# Recognition of a serine/threonine protein phosphatase by a minibinder

The site on this target, a serine/threonine protein phosphatase, posed a problem of mixed chemistry. Built mostly of loops and strands, it set leucines and aromatic rings among charged side chains and exposed backbone. A partner had to cover the nonpolar surface while compensating any polar groups that it took out of water. Nothing described here was measured; structures and outcomes alike were computed.

The target sequence: MQEAKNTARSLVRLGYDGLVYKTFRGHMAKERFEHEVRVLNYLQKQGCTFVPRVVETIPEDLFLVTTNCGKRVERLTEDKLRQIYAELEQYGVRHEDPYTRNVTYDLKLGRFCLIDFEFATILEQPDIGPPPPPPDPADQGPRGW

The starting design, a minibinder of 86 residues: QSVFPIELSEEQIRNLKQMSSEDLQNILRLLEDNGDGEFYYASAAAAGDDDDEARELARAYIEKKAAVIKEILLEREAKELRERQQ

A model of the two together, with the target as the first chain:
Amino acid sequence: MQEAKNTARSLVRLGYDGLVYKTFRGHMAKERFEHEVRVLNYLQKQGCTFVPRVVETIPEDLFLVTTNCGKRVERLTEDKLRQIYAELEQYGVRHEDPYTRNVTYDLKLGRFCLIDFEFATILEQPDIGPPPPPPDPADQGPRGW
Amino acid sequence: QSVFPIELSEEQIRNLKQMSSEDLQNILRLLEDNGDGEFYYASAAAAGDDDDEARELARAYIEKKAAVIKEILLEREAKELRERQQ
């Protein structure tokens, strides 16, 4: 199993089965886990195809298994970045962390995708979910809105 | 669950042709950093192929997509040169 991300907030690993294994930890880990699952399930119900789909959860371990949306892009035009986050809003979700780091390229689907919905807003239910952390100055790349 | 195809579909090629040259260059750079082939071959393995075959299919598909992107970019450059000479 290959490690894709290891931070104070989560461990993300790639399985040999082609799935993504995410463990939530640290501040508000349970709330972030529950909310990401809620947002992903909502997006699947809305027919959004460019986000991870939930495959399995183990709530006791704050453990989420999703489909693989490909490798994170290093660069994206500002116009494309705005476009993909606006496209997400057409499915009733605002990402709330609209940066290049949350954009992947899915080789098989042939398009850019979005990941990491732990702070996203379901526009019909705007008060559900944990508050996002303050912006990190080191993350001040181009915004997608 | 299908494995990566040997060739890109007409739809996939059409979608690439609708992208800006800058976005295509960014995708091409990502594909050419092939050290991350591990991200892509796992999807083919989930489709039921053995591990070595899945790696080869993913690598071949990455190479084909990169070649298609390069061809599109070259055609755009040639068109721009012809238009500047008018």
């Amino acid at each position: 199993m290959q490690e894709a991300k290891n931070t104070a907030r989560s461990l993300v690993r790639l399985g040999y089965d082609g799935l993504v294994y995410k463990t939530f930890r640290g501040h508000m880990a349970k709330e972030r886990f529950e909310h990401e699952v809620r947002v992903l399930n909502y997006l699947q119900k809305q027919g959004c195809t460019f986000v991870p789909r939930v495959v399995e959860t183990i709530p006791e371990d704050l453990f989420l298994v999703t489909t693989n949306c490909g490798k994170r892009v290093e660069r994206l035009t500002e116009d494309k970045l705005r476009q993909i986050y606006a496209e997400l809003e057409q499915y009733g979700v605002r990402h709330e962390d609209p940066y290049t780091r949350n954009v992947t390229y899915d080789l098989k689907l042939g398009r850019f995708c979005l990941i990491d919905f732990e702070f996203a807003t379901i526009l019909e239910q705007p008060d559900i979910g944990p508050p996002p952390p303050p912006p990190d100055p080191a993350d001040q790349g181009p915004r997608g809105w | 669950q299908s494995v990566f195809p040997i060739e890109l579909s007409e739809e996939q090629i059409r979608n690439l042709k609708q992208m800006s040259s800058e976005d295509l260059q960014n995708i091409l750079r990502l594909l050419e950093d092939n050290g991350d082939g591990e991200f892509y071959y796992a999807s083919a393995a989930a489709a039921g192929d053995d591990d070595d075959e899945a790696r080869e299919l993913a690598r071949a598909y990455i190479e084909k997509k990169a070649a298609v992107i390069k061809e599109i970019l070259l055609e755009r450059e040639a068109k721009e040169l012809r238009e500047r000479q008018q």

In the starting model, the binder's second helix lay along the target loop running from Lys71 to Thr77. Its third and fourth helices gathered around target Leu107, and its amino-terminal loop and first helix reached target Lys108. Each round applied one or two edits to the best design so far.

Round 1. For the variant with Glu22 to Tyr and Ile27 to Thr, the predicted affinity declined sharply. Both positions lay in the binder's second helix, where Glu22 had rested against target Thr77 and Ile27 against target Tyr105 and Phe112. The variant could not be placed reliably on the target, so its contacts were unknown. A smaller, polar threonine may have been a poor partner for the aromatic rings, but the bulky tyrosine could also have been responsible. Neither edit was kept.

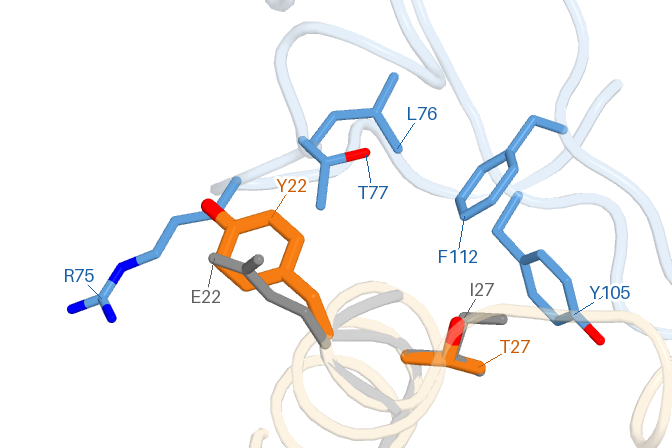
Glu22 to Tyr and Ile27 to Thr, overlaid on the earlier pose, with old side chains in gray, new ones in orange, and target Arg75, Thr77, Tyr105 and Phe112 in blue. Dashes in these pictures mark polar contacts in a single prediction; the text counts only contacts that most of the models share.

Round 2. With Met19 to Leu, predicted binding went up. The methionine, in the loop before the binder's second helix, had made no lasting contact with the target, and the leucine only grazed target Lys80. Elsewhere, binder Tyr40 gained a hydrogen bond to the backbone of target Lys71, and binder Ala42 settled against target Tyr16. Leucine is less flexible than methionine and may have steadied the binder, since its own slight contact hardly explained the gain. The edit was carried forward.

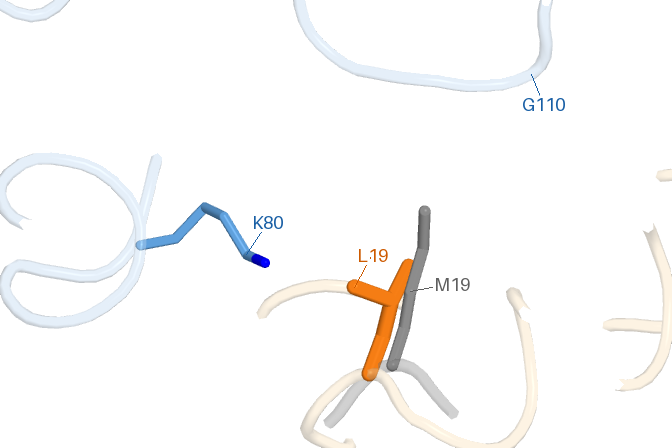
Met19 to Leu, with target Lys80 and Gly110.

Round 3. Phe39 to Arg and Ala45 to Glu were assessed together, and the computed verdict was strongly detrimental. From the loop before the binder's third helix, Phe39 had covered target Leu14, Gly70 and Lys71, whereas the arginine merely brushed target Gln2. Within that helix, Ala45 had formed a backbone hydrogen bond with target Gly18; the glutamate instead made a salt bridge with target Lys108. Among other shifts, binder Val3 lost its backbone hydrogen bond to that lysine. The new ion pair apparently could not repay the lost packing and hydrogen bonds, though the cost of each edit was unresolved. Both were discarded.

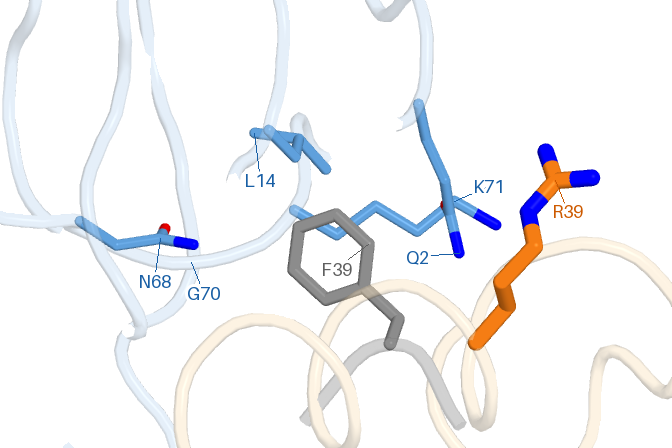
Phe39 to Arg, with target Gln2, Leu14, Gly70 and Lys71.

Round 4. The binder carrying Tyr40 to Phe underperformed the best design so far in predicted binding. This third-helix tyrosine had hydrogen-bonded to the backbone of target Lys71 and Tyr105 while lying against target Lys71 and Leu107. Phenylalanine retained only the contact with Leu107. Because the side chains differ by just a hydroxyl, the result suggested that this group anchored the ring and satisfied polar backbone atoms beside it. The tyrosine stayed.

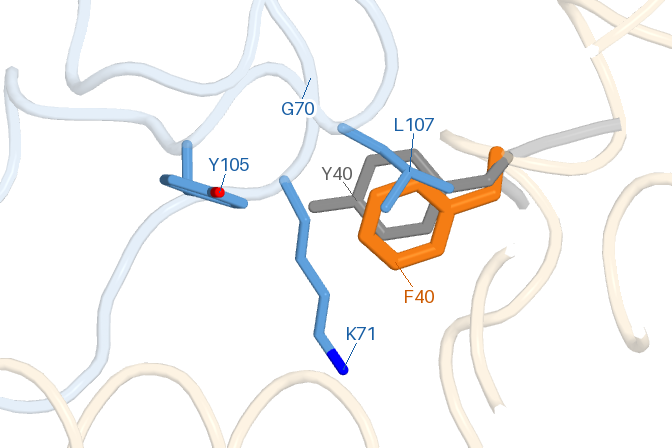
Tyr40 to Phe, with target Gly70, Lys71, Tyr105 and Leu107.

Round 5. Asn34 to Ser with Phe39 to Tyr appeared to impair binding in the prediction. Asn34, in the binder's second helix, had lightly touched target Lys71, and the shorter serine held no contact. Tyr39 failed to maintain the phenylalanine's packing against target Leu14, Gly70 and Lys71. An added hydroxyl may have lacked room or a partner there, although the serine could have shared the blame. The pair was dropped.

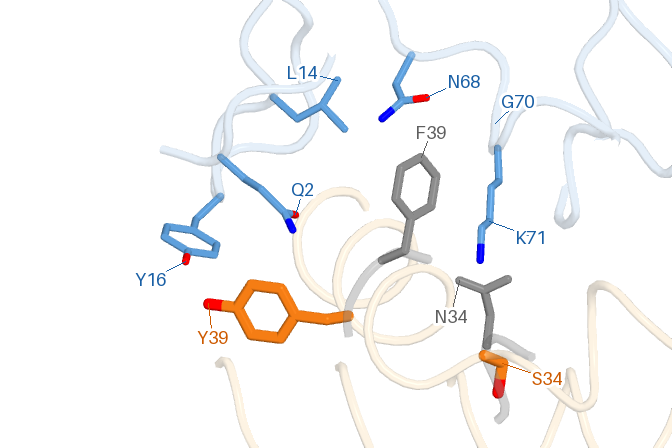
Asn34 to Ser and Phe39 to Tyr, with target Leu14, Tyr16, Gly70 and Lys71.

Round 6. As a variant of the best design so far, Ala44 to Phe was predicted to be a much weaker binder. The alanine, in the third helix, had just reached target Gly18. The new ring lay against target Leu107, but binder Phe4 lost its own contact with that leucine, and binder Val3 lost its backbone hydrogen bond to target Lys108. The ring seemed to compete for a surface that was already occupied, and it was not adopted.

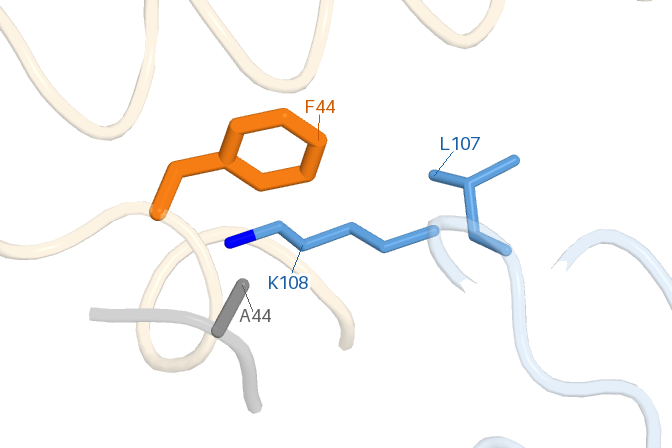
Ala44 to Phe, with target Leu107 and Lys108.

Round 7. For the variant with Ala42 to Gln and Ser43 to His, the modelled affinity fell steeply. In the binder's third helix, Ala42 had touched target Tyr16 and shared a backbone hydrogen bond with target Gly18, while Ser43 had met target Asn68. No dependable bound arrangement emerged for the variant. Backbones must approach closely to bond, so larger side chains plausibly held the proteins apart. Both small residues were retained.

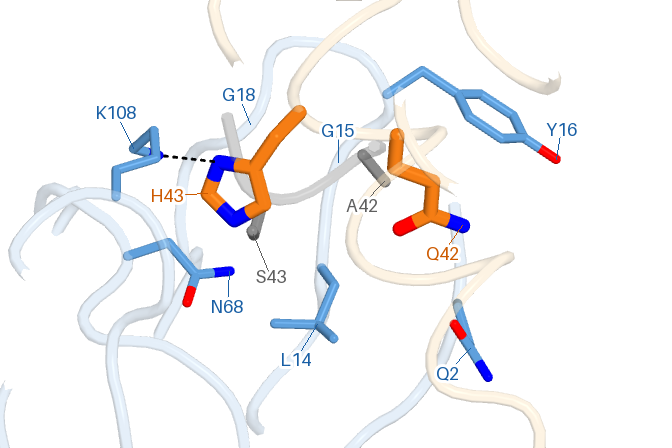
Ala42 to Gln and Ser43 to His, with target Gly15, Tyr16, Gly18 and Asn68.

Round 8. With Val3 to Ile and Leu30 to Val, predicted binding went far down. Residue 3, in the binder's amino-terminal loop, kept its backbone hydrogen bond to target Lys108, and residue 30, in the second helix, still met target Lys71 and Val73. The contacts therefore did not explain the loss. Valine's shorter reach and lower helix propensity relative to leucine offered one possible cause. Neither edit was carried forward.

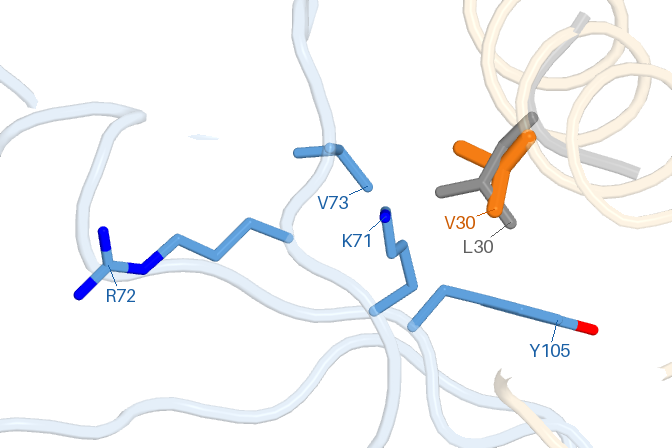
Leu30 to Val, with target Lys71, Arg72, Val73 and Tyr105.

Round 9. On Gln12 to His, the computed verdict was markedly unfavorable. From the binder's first helix, the glutamine had hydrogen-bonded to the backbone of target Lys108. Histidine bonded instead to the backbone of target Leu109 and leaned on target Gly110, while binder Tyr40 lost its hold on target Lys71. A rigid ring cannot place its polar atoms as a flexible amide does, and accommodating it may have shifted the wider interface. Glutamine remained.

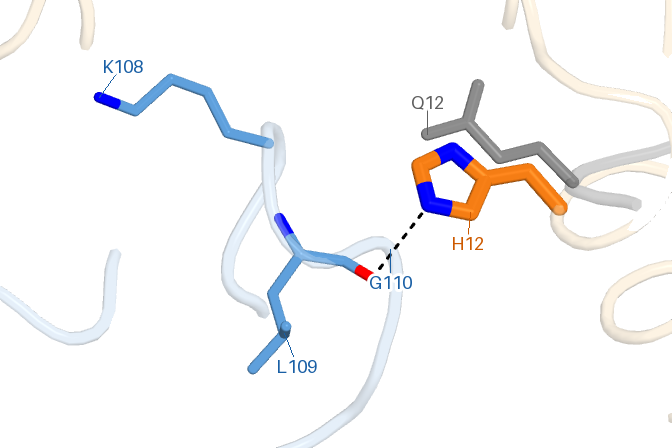
Gln12 to His, with target Lys108, Leu109 and Gly110.

Round 10. The binder carrying Ala54 to Gln fell short of the best design so far in modelled binding. Neither residue at this fourth-helix position held a contact with the target. Farther away, binder Ala44 gained a backbone hydrogen bond with target Asp17, while binder Ala42 and Ser43 lost their packing against target Tyr16 and Asn68, respectively. The effect was presumably indirect, and the edit was set aside.

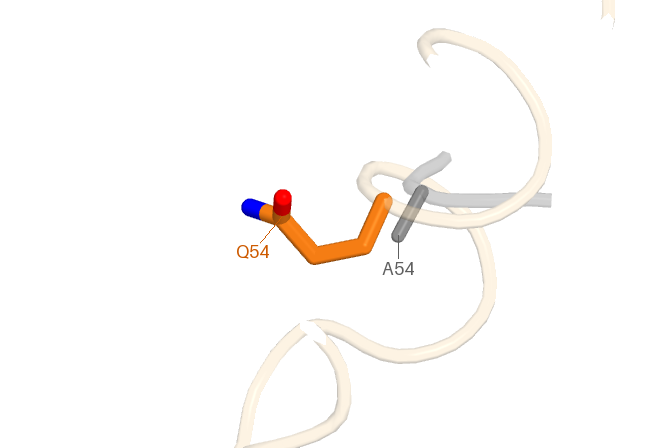
Ala54 to Gln, with no target residue near enough to be drawn.

Round 11. Ile27 to Glu appeared to impair predicted binding severely. The isoleucine had given target Tyr105 and Phe112 a nonpolar partner, and the variant found no convincing position on the target. Burying a carboxylate against aromatic rings carries a high desolvation cost, which was the likely cause. This single edit supported the suspicion from round 1 that polarity did not suit position 27. It was not kept.

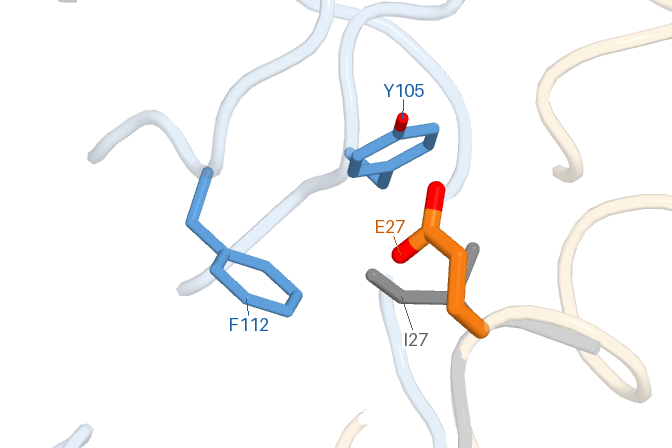
Ile27 to Glu, overlaid on the earlier pose, with target Tyr105 and Phe112.

Round 12. As a variant of the best design so far, Asn26 to Asp with Ile27 to Leu was predicted to be a stronger binder. Asn26, in the second helix, had lain against target Arg75; the similarly shaped aspartate preserved that contact and added a salt bridge. Leu27 stayed against target Tyr105 but gave up target Phe112, which binder Leu19 now covered along with target Lys80. Binder Gln12 also gained a hydrogen bond to the backbone of target Leu109, while binder Ser43 left target Asn68. Charge pairing and redistributed packing were both plausible contributors, and neither edit could be credited alone. Both were carried forward.

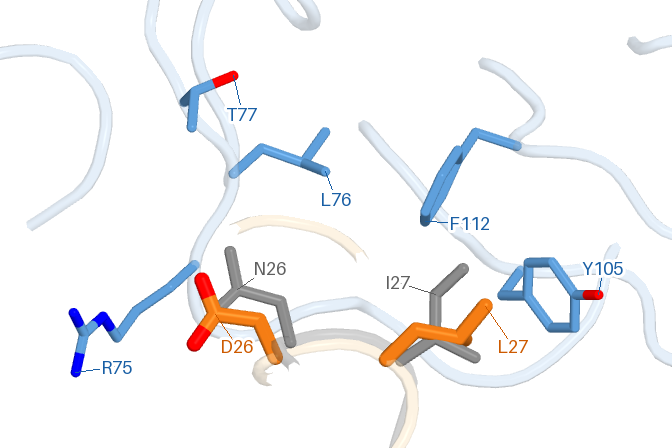
Asn26 to Asp and Ile27 to Leu, with target Arg75, Tyr105 and Phe112.

Round 13. For the variant with Glu22 to Val and Asp23 to Ile, the expected affinity declined greatly. In the binder's second helix, Glu22 had rested on target Thr77, and Asp23 had hydrogen-bonded to that threonine's side chain and backbone while touching target Lys80. The variant's placement was too uncertain to assign contacts. Its hydrocarbon side chains could not supply those hydrogen bonds, which probably contributed to the decline. The acidic pair stayed.

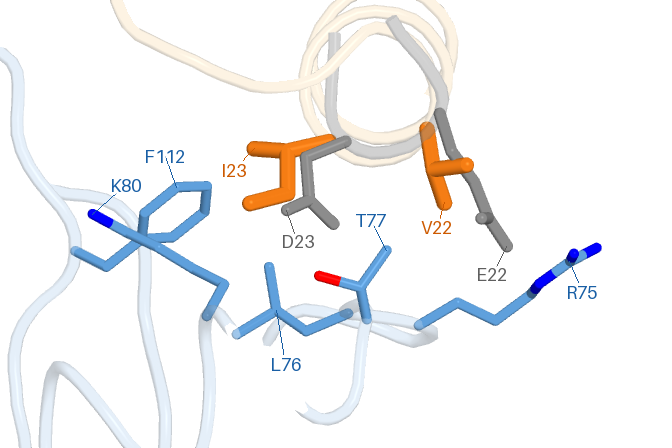
Glu22 to Val and Asp23 to Ile, overlaid on the earlier pose, with target Arg75, Thr77 and Lys80.

Round 14. With Leu27 to Pro and Ala42 to Val, computed binding went down sharply. Binder Leu27 had contacted target Tyr105, and binder Ala42 by now only skimmed the target from Gly15 to Gly18. The variant gave no trustworthy complex. Proline, lacking a backbone amide hydrogen, may have disrupted the second helix, and valine may have crowded the close approach of the third. Both edits were discarded.

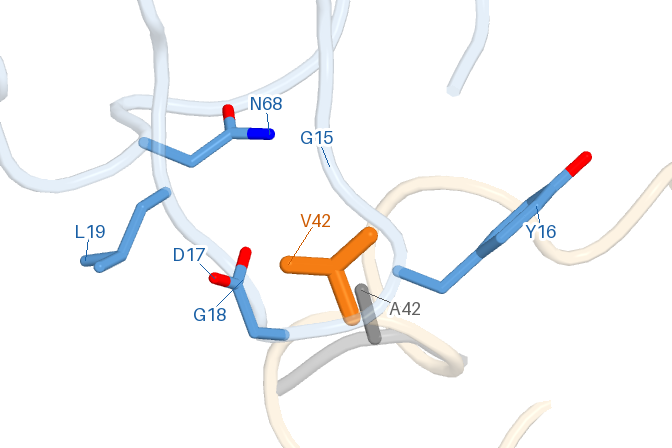
Ala42 to Val, overlaid on the earlier pose, with target Gly15, Tyr16, Asp17 and Gly18.

Round 15. Gln12 to Met and Ala46 to Gln were assessed as a pair, and the predicted effect was highly detrimental. Binder Gln12 had hydrogen-bonded to the backbone of target Lys108 and Leu109, and Ala46, in the third helix, had sat against target Asp17. No reliable binding mode was found afterward. Methionine offered similar length without the amide, a plausible reason for the loss, although added bulk at position 46 could also have mattered. Neither edit was retained.

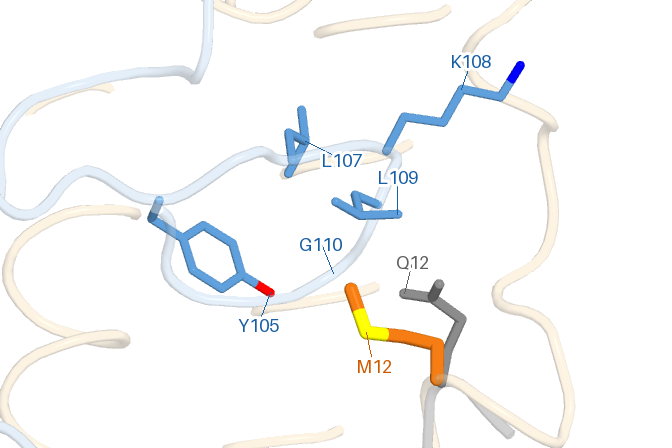
Gln12 to Met, overlaid on the earlier pose, with target Leu107, Lys108, Leu109 and Gly110.

Round 16. The binder carrying Ala44 to Phe and Asp51 to Pro greatly underperformed the best design so far in predicted binding. Neither original residue had a persistent target contact, and the variant could not be positioned with confidence. The phenylalanine had been unfavorable alone in round 6, so any further harm from proline in the fourth helix was undetermined. The pair was dropped.

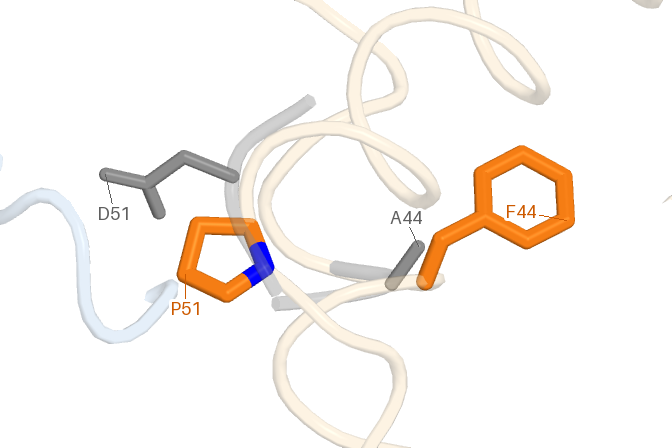
Ala44 to Phe and Asp51 to Pro, overlaid on the earlier pose, with no target residue near enough to be drawn.

The best design overall came from round 12 and carried Met19 to Leu, Asn26 to Asp and Ile27 to Leu. It was predicted to bind far better than the starting design, and its interface was modelled with confidence.

Its sequence: QSVFPIELSEEQIRNLKQLSSEDLQDLLRLLEDNGDGEFYYASAAAAGDDDDEARELARAYIEKKAAVIKEILLEREAKELRERQQ

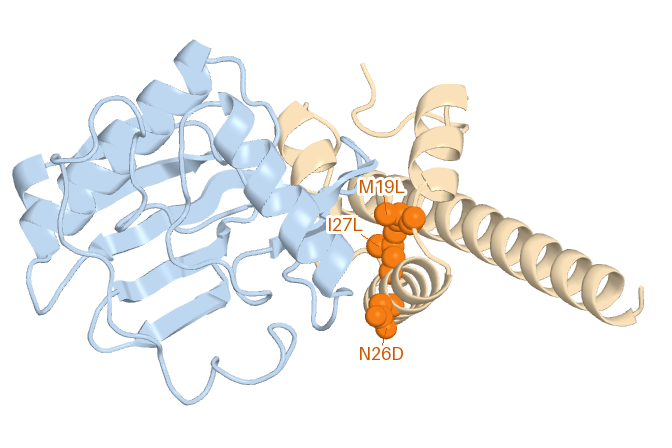
The whole final complex, with the target in pale blue, the binder in pale orange and the side chains that differ from the start as orange spheres.

The predictions favored a binder with closely fitted nonpolar side chains: Leu19 against target Lys80 and Phe112, Leu27 against target Tyr105, Leu30 against target Lys71 and Val73, and Phe39 over target Leu14, Gly70 and Lys71. Binder Phe4, Tyr61, Ile62 and Lys65 surrounded target Leu107, although no edit tested them. Where the target offered polar groups, the favored design answered with the amide of Gln12 and the hydroxyl of Tyr40 for exposed backbone, Asp23 for target Thr77, and Asp26 for target Arg75. Small residues were preferred at binder positions 42 to 44.

The predictions argued against a negative charge at binder position 27, a bulky ring at 44, replacement of Gln12, removal of the Tyr40 hydroxyl and, away from the interface, glutamine at 54. Less certainly, because the edits came in pairs, they disfavored more polar residues at 39, nonpolar residues at 22 and 23, and proline within helices. A new contact was not enough for a predicted gain; the favored variants added theirs while leaving most of the existing packing and hydrogen bonding in place.